The starting design was an antibody Fv modelled against a DUF551 domain-containing protein. Its heavy-chain CDR-H3 lay across the target's strands and a neighbouring loop, flanked by CDR-H1 and by the light-chain CDR-L1 and CDR-L2.

Target sequence: MSEWISLKKERPGDEHDGRYLIIYTWSSARLNFIVEADIWLGSQFEFWGDKVSHWMLLPEPPDA

Starting Fv: VH: QVQLVQSGAEVKKPGSSVKVSCKASGGYYLIFVISWVRQAPGQGLEYLGWISMLNGETKYNEKFKGRVTITADKSTSTAYMELSSLRSEDTAVYYCARSLLFRDGLFSTLYWGQGTMVTVSS VL: DVVMTQSPLSLPVTLGQPASISCRSSQSLLDDDGITVLYWFQQRPGQSPRRLIYKVSNRYSGVPDRFSGSGSGTDFTLKISRVEAEDVGVYYCMQGLQGPLTFGQGTKLEIK

Folding the sequences together gives this model.
């Protein structure tokens, strides 16, 4: 039931600073779009930066 | 907002041990590592080791082999660094720093604790 | 281990003048996806390190635009376009490509 949020429409809020979110981005190494976790730094994602098009909340971890 | 709070300053004699704590708040699901770094007066930064808060895995700088032990208490989100057989050259400010592990061991932005002064003198 | 080498180690600068700090790594810091894992941070006297630059050239929020980073592969530069009194401190580069984390020796910036 997760929905992708376009960065052009809505950026992550300040509560996510320094935390992982799930991102949709292009990977040159894989020559394809990928889904990955990246860290929101308040203004952009640390590793993928402006290549990120969409994001969503990190799912709850699996239960024990 | 990530915050790291360390235990207070210590004065120790040569040959003894010191244990410094680092409580991390604002973390997310404990999917982060705590690195320990020290800085002797007037010197640069020197890496000691790290621990994964998620699974307890540790790695150490070989320079300190056998003298440093890093542990964690997940329930309080606190990491500990113990340095044994203290020498005068171990006098330094000891910092903890948090990063998230990014694929294959890449380190994210560090968030630093306030530092703990450890003085080793006879 | 990746060795990080800074120059100069001491950098006296006149207020309002530019400053430039070099950092060289013993191997490329570029990952498979073209991400170069090179950080700069500042340590003011008596304070913990403060983040400045990530991925070679990206400023963290709150870092003044007089700070800029550049470089690629193994050679990197931090520049301050107009040094202010508050810029006094020690500047470090750090690689995050692989463990152990390794740091440059530090460059002490002073106002002369």
């Amino acid at each position: 039931m997760s929905e992708w949020i376009s960065l052009k429409k809505e950026r992550p809020g300040d509560e996510h600073d320094g935390r992982y979110l799930i991102i949709y981005t292009w990977s040159s190494a894989r020559l394809n779009f990928i889904v990955e976790a990246d860290i929101w730094l308040g203004s952009q994602f640390e590793f993928w930066g402006d290549k990120v098009s969409h994001w969503m909340l990190l799912p709850e971890p699996p239960d024990a | 907002q990530v915050q790291l709070v360390q235990s207070g300053a210590e004065v120790k004699k040569p040959g003894s041990s010191v244990k410094v704590s680092c409580k991390a708040s604002g973390g997310y699901y404990l999917i982060f590592v705590i690195s320990w770094v020290r800085q002797a007066p007037g010197q640069g930064l020197e890496y000691l080791g790290w621990i994964s808060m998620l699974n307890g895995e540790t790695k150490y700088n070989e320079k300190f082999k056998g003298r440093v032990t890093i542990t964690a208490d997940k329930s309080t989100s606190t990491a500990y660094m113990e340095l044994s057989s203290l020498r005068s050259e171990d006098t330094a400010v000891y910092y903890c720093a948090r990063s998230l592990l990014f694929r294959d061991g890449l380190f994210s932005t560090l968030y630093w604790g306030q530092g703990t002064m450890v003085t080793v003198s006879s | 281990d990746v060795v990080m080498t800074q120059s100069p180690l001491s950098l006296p600068v006149t207020l309002g003048q530019p400053a430039s700090i070099s950092c060289r790594s013993s191997q490329s810091l570029l990952d498979d996806d073209g991400i170069t894992v090179l950080y700069w941070f500042q340590q003011r006297p008596g304070q913990s390190p403060r983040r400045l630059i990530y991925k070679v050239s990206n400023r963290y929020s709150g870092v003044p635009d007089r700070f800029s980073g550049s470089g690629s592969g193994t050679d990197f530069t931090l520049k301050i376009s107009r040094v202010e009194a508050e810029d006094v401190g020690v500047y470090y580069c750090m690689q995050g490509l692989q463990g152990p984390l390794t740091f440059g020796q530090g460059t002490k910036l002073e106002i002369k």

All structures and binding effects described here were predicted computationally, and none was measured. Residues are numbered sequentially along each chain, without an antibody numbering scheme.

Heavy-chain L100 rested on target R19, Y20 and I39, heavy-chain F102 lay against target E36 and F47, and heavy-chain R103 formed a salt bridge with that same E36. Heavy-chain Y29 reached target L58, E60 and P61. Light-chain Y54, K55 and N58 gathered along the target loop from Q44 to F47, while light-chain D33 hydrogen-bonded to target S27, S28 and A29. This design served as the current lead until a candidate outscored it.

The first candidate, Y to R at light-chain position 60, scored level with the start. In CDR-L2, the tyrosine had leaned on target L41. Arginine kept that contact, hydrogen-bonded to the L41 backbone and formed a salt bridge with target D17. The cost of desolvating those charges may have cancelled the gain, and the mutation was not kept.

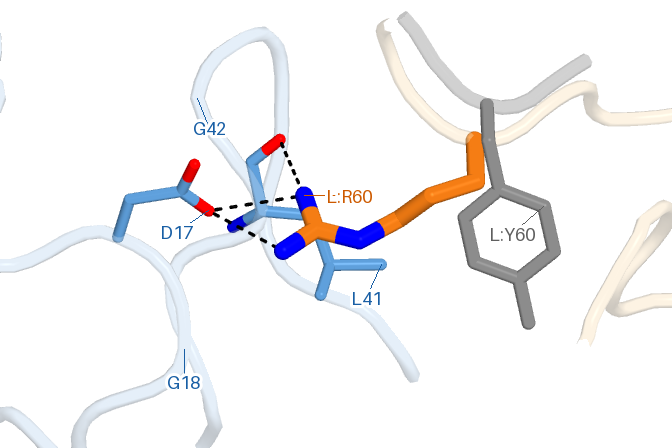
Y (gray) to R (orange) at light-chain position 60, with target D17, G18, L41 and G42 in blue. Only one of the repeated predictions is pictured each time, with dashes for its possible hydrogen bonds; the discussion ignores those that don't recur across predictions.

Changing N to H at light-chain position 58 was computed to be neutral. The CDR-L2 asparagine had hydrogen-bonded to target Q44, whereas histidine only grazed it, and light-chain Y54 lost its packing against Q44 too.

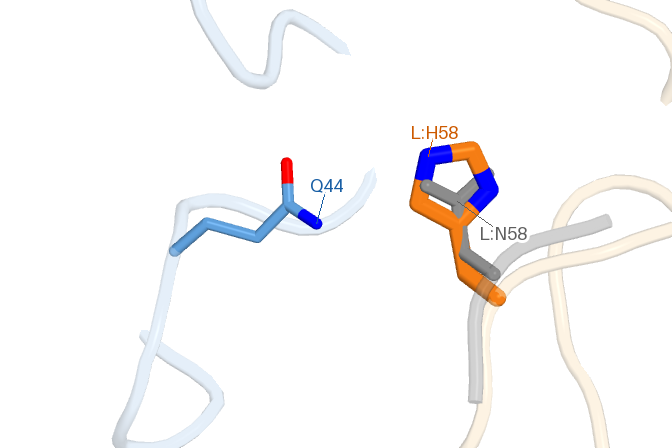
N to H at light-chain position 58, beside target Q44.

N to S at light-chain position 58 left the score about where it was. The shorter serine also gave up the hydrogen bond to target Q44, suggesting that this bond added little to predicted binding. Asparagine stayed.

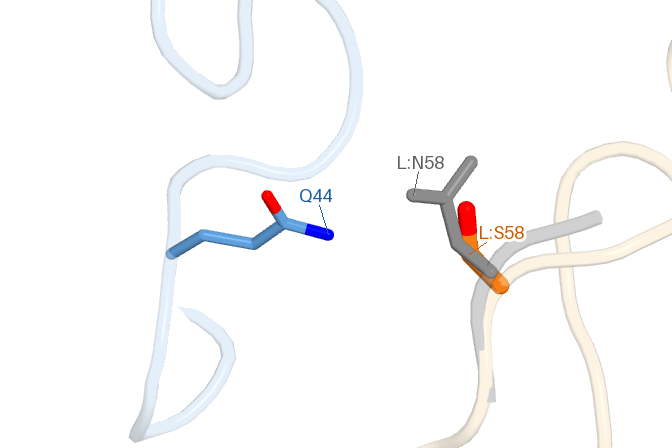
N to S at light-chain position 58, beside target Q44.

With R to H at heavy-chain position 103, the candidate scored far above the current lead and replaced it. The CDR-H3 salt bridge to target E36 became a hydrogen bond, and contacts shifted elsewhere. Heavy-chain V2 and F32 settled against target Y20 and heavy-chain Q1 met target G18, while heavy-chain G26 and Y28 released target R19. The compact imidazole may have satisfied the glutamate while letting the Fv seat better around Y20.

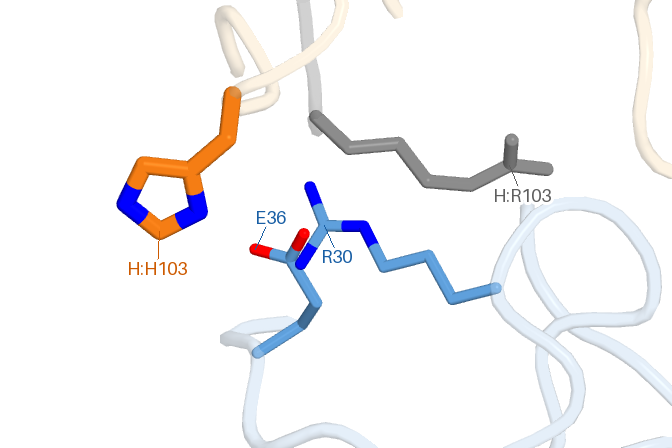
R to H at heavy-chain position 103, with target R30 and E36 and the previous binder superimposed on the new pose.

On this H103 background, F to L at heavy-chain position 102 was computed to be strongly unfavorable. The CDR-H3 phenylalanine had spanned target E36, F47 and W48. Leucine kept F47 but traded the others for target I39. The recently gained contacts with target G18 and Y20 disappeared and those with target R19 returned, so in this background the ring seemed to support the new seating.

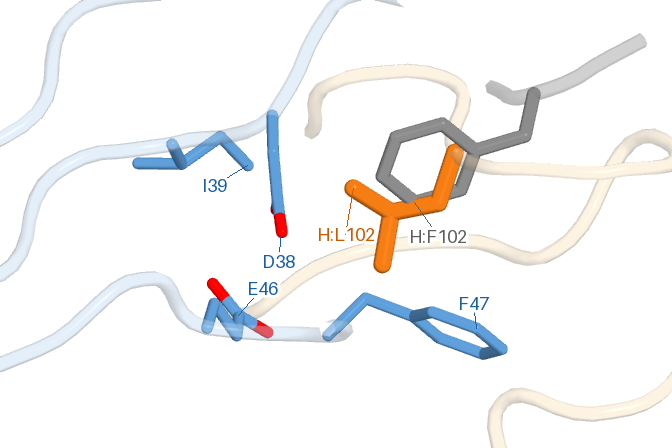
F to L at heavy-chain position 102, with target D38, I39, E46 and F47 and the previous binder superimposed on the new pose.

The candidate carrying L to I at heavy-chain position 100 scored below the current lead. Leucine had reached from CDR-H3 across target strand residues Y20, A37 and D38, but isoleucine touched only Y20. Since the two side chains are the same size, branching closer to the backbone probably spoiled the fit.

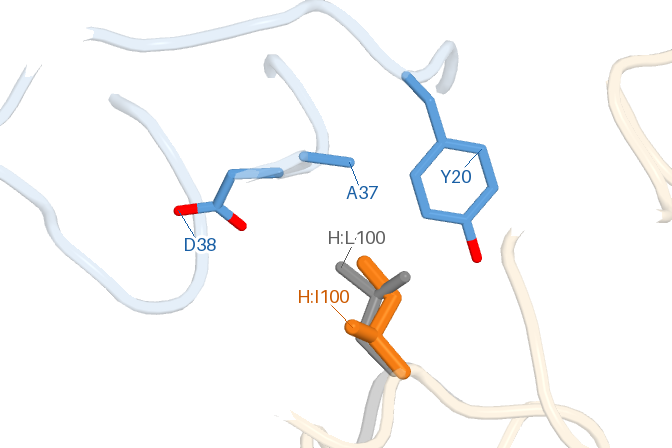
L to I at heavy-chain position 100, with target Y20, A37 and D38.

L to R at heavy-chain position 106 was computed to be favorable, and it joined H103 in the current lead. Both side chains lay against target F47 from CDR-H3, as arginine's long stem and flat guanidinium allow. No salt bridge appeared, and the heavy chain lost some packing on target Y20, L58 and P61. A cation–π attraction to F47 was conceivable, but the contacts alone did not explain the gain.

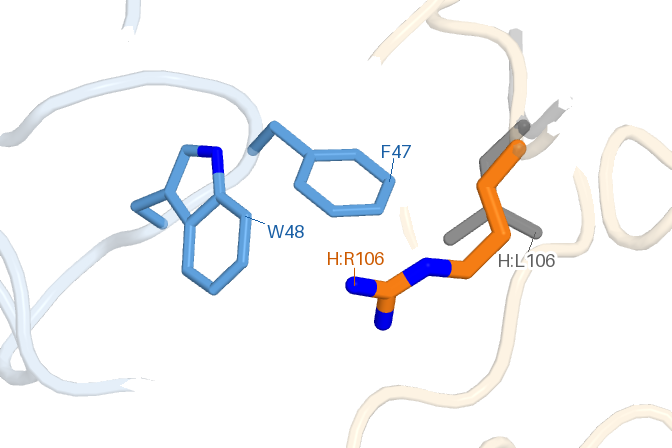
L to R at heavy-chain position 106, with target F47 and W48.

Next door, F to M at heavy-chain position 107 scored on a par with the current lead. Neither side chain did more than brush target F47, so the exchange probably had little interface to affect. Phenylalanine was retained.

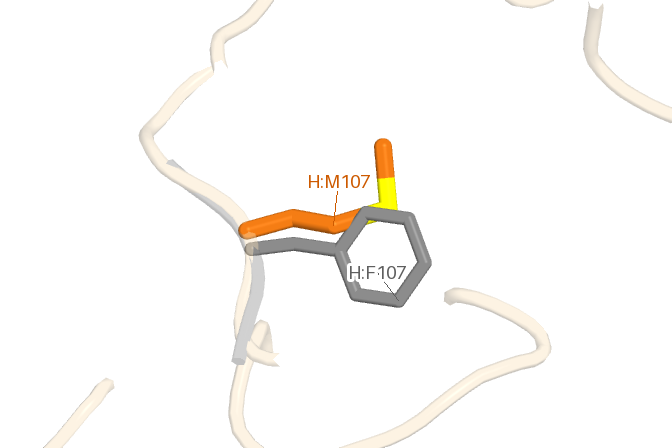
F to M at heavy-chain position 107, with no target residue near enough to draw.

Mutating S to V at heavy-chain position 108 was computed to be unfavorable. The CDR-H3 serine had scarcely reached target E46, and valine pressed against both E46 and F47. However, heavy-chain H103 lost its hydrogen bond to target E36. The added bulk may have nudged the loop, costing more than the new packing returned.

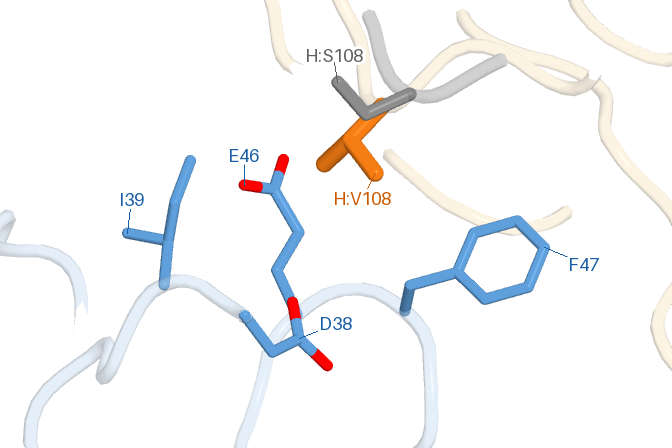
S to V at heavy-chain position 108, with target D38, I39, E46 and F47.

V to I at light-chain position 37 made no appreciable difference to the score. Either CDR-L1 residue sat against target F47, and the extra carbon found no new partner, so valine stayed.

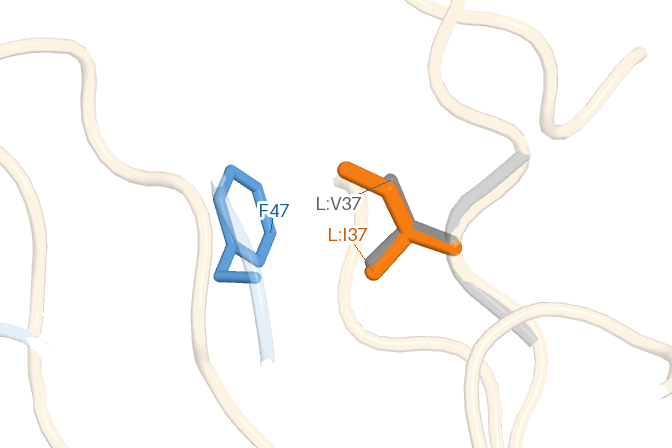
V to I at light-chain position 37, against target F47.

The candidate with D to Y at light-chain position 33 scored about even with the current lead. Aspartate had hydrogen-bonded to target S27 and the backbone of S28 and A29. Tyrosine gave up those bonds, kept contact with target S27, W48 and K51, reached target I34 and hydrogen-bonded to target R30. One set of interactions apparently paid for the other.

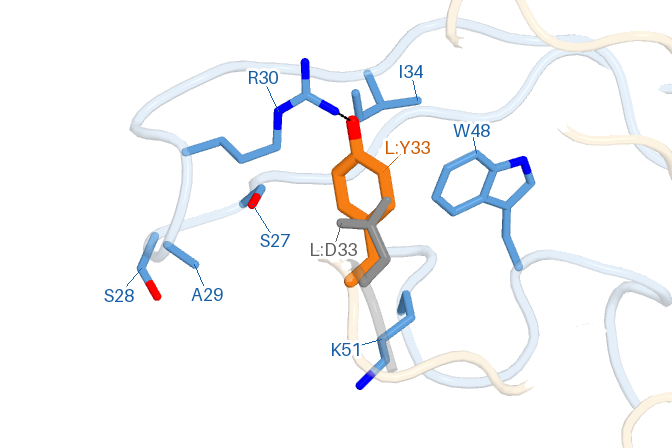
D to Y at light-chain position 33, with target S27 to R30, I34, W48 and K51.

D to S at light-chain position 33 was computed to be neutral. Serine retained only the hydrogen bond from its own backbone to target K51. New contacts elsewhere, including a bond from the heavy-chain H103 backbone to target R30, may have compensated, or the aspartate's network was worth less than it looked. Neither replacement at this position was carried forward.

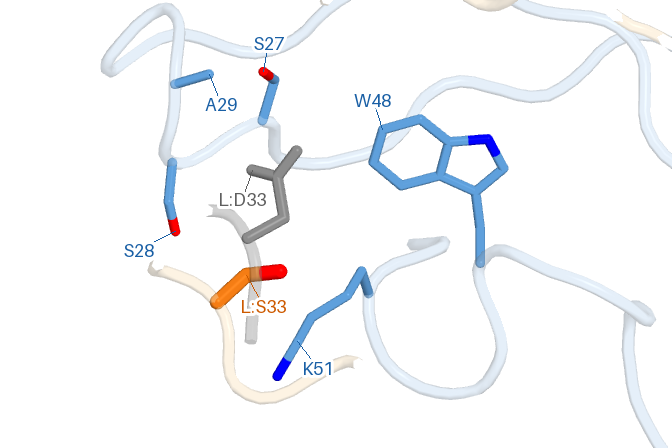
D to S at light-chain position 33, with target S27, S28, A29, W48 and K51.

For T to N at heavy-chain position 109, the score was essentially unchanged. This CDR-H3 threonine had hydrogen-bonded to target E46 in the starting design, but it made only glancing contact in the current lead, as did asparagine. Threonine remained.

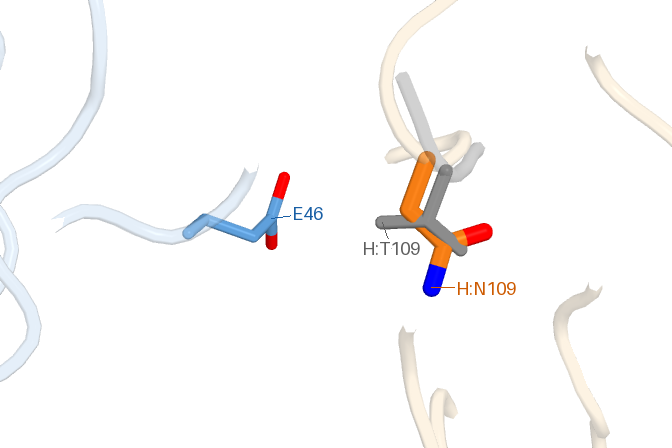
T to N at heavy-chain position 109, near target E46.

T to K at heavy-chain position 109 scored far below the current lead. Lysine might have seemed a natural partner for target E46, but the complex could not be modelled reliably, leaving no contacts to interpret. Given that asparagine was tolerated, lysine's length or charge may have been hard to accommodate.

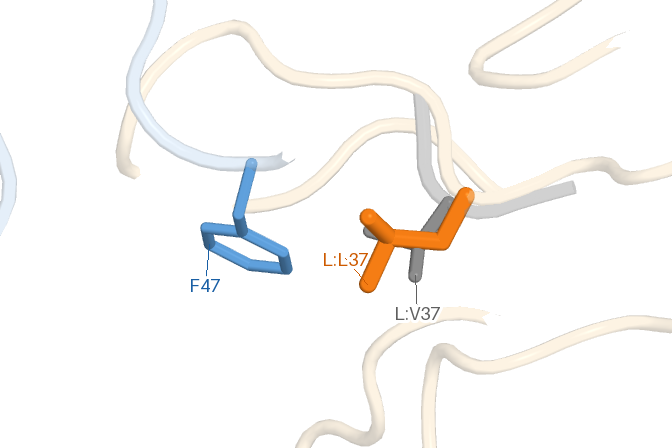
T to K at heavy-chain position 109, with target I39, L41 and E46.

Exchanging V to L at light-chain position 37 was computed to be neutral and was not kept. Leucine met target F47 as valine and isoleucine had, and added packing of heavy-chain Y111 against target I39 and E46 brought no evident benefit.

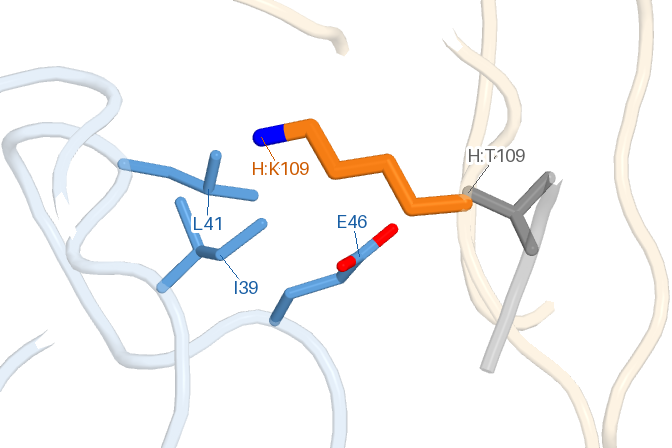
V to L at light-chain position 37, against target F47.

F to L at heavy-chain position 102, now made alongside heavy-chain H103 and R106, scored above the current lead and was adopted. Here phenylalanine touched target E36 and F47 without reaching W48, and leucine preserved both contacts. Heavy-chain Y29 gained target P59 and P61, and heavy-chain L100 gained target D38. Only R106 distinguished this candidate from the earlier, strongly unfavorable one, so the arginine probably altered how the loop sat and made the ring dispensable.

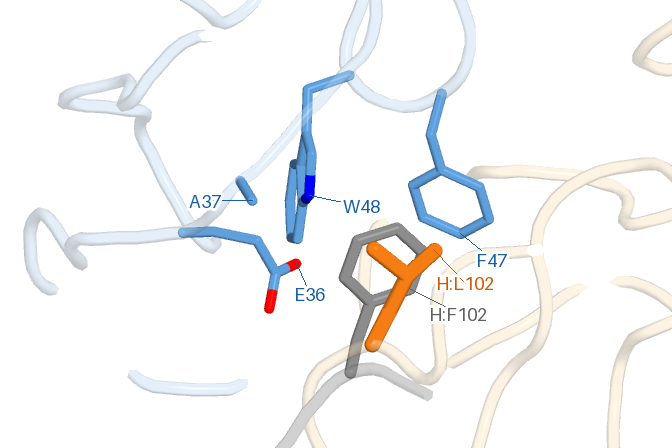
F to L at heavy-chain position 102, with target E36, A37, F47 and W48.

That candidate was the best overall, scoring far above the start with a confidently predicted interface. It carried R to H at position 103, L to R at position 106 and F to L at position 102, all in heavy-chain CDR-H3.

Final Fv: VH: QVQLVQSGAEVKKPGSSVKVSCKASGGYYLIFVISWVRQAPGQGLEYLGWISMLNGETKYNEKFKGRVTITADKSTSTAYMELSSLRSEDTAVYYCARSLLLHDGRFSTLYWGQGTMVTVSS VL: DVVMTQSPLSLPVTLGQPASISCRSSQSLLDDDGITVLYWFQQRPGQSPRRLIYKVSNRYSGVPDRFSGSGSGTDFTLKISRVEAEDVGVYYCMQGLQGPLTFGQGTKLEIK

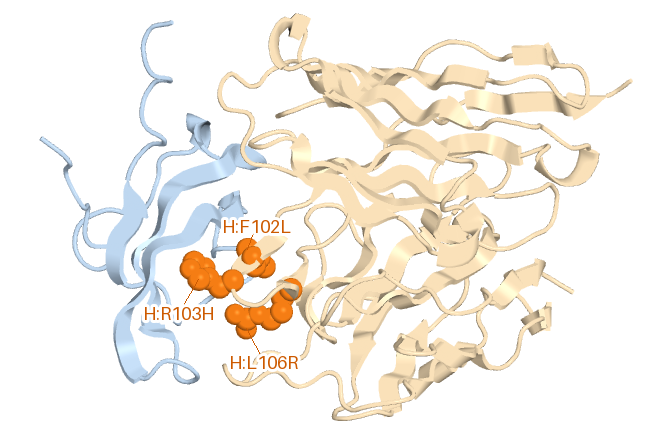
The final complex, with the target pale blue, the binder pale orange and the side chains that differ from the start as orange spheres.

Taken together, the predictions favored a binder that covered target Y20 and F47 and hydrogen-bonded to target E36. Around Y20, that meant hydrophobic heavy-chain V2, I31, F32 and L100, with leucine preferred to isoleucine at position 100. At E36, histidine at heavy-chain position 103 did much better than a salt-bridging arginine. Against F47, the predictions preferred arginine to leucine at heavy-chain position 106. They favored leucine at heavy-chain position 102 only with that arginine present, and phenylalanine without it.

Light-chain Y54, K55 and Y60 lined the target loop from L41 to F47. Light-chain position 37 accepted each aliphatic residue tried, and light-chain positions 33, 58 and 60 traded polar contacts with little predicted effect. The changes to avoid lay in CDR-H3, where the predictions also favored small polar residues over valine at heavy-chain position 108 and, especially, lysine at heavy-chain position 109. The fit of that loop as a whole appeared to matter more than any added contact or apparent charge match.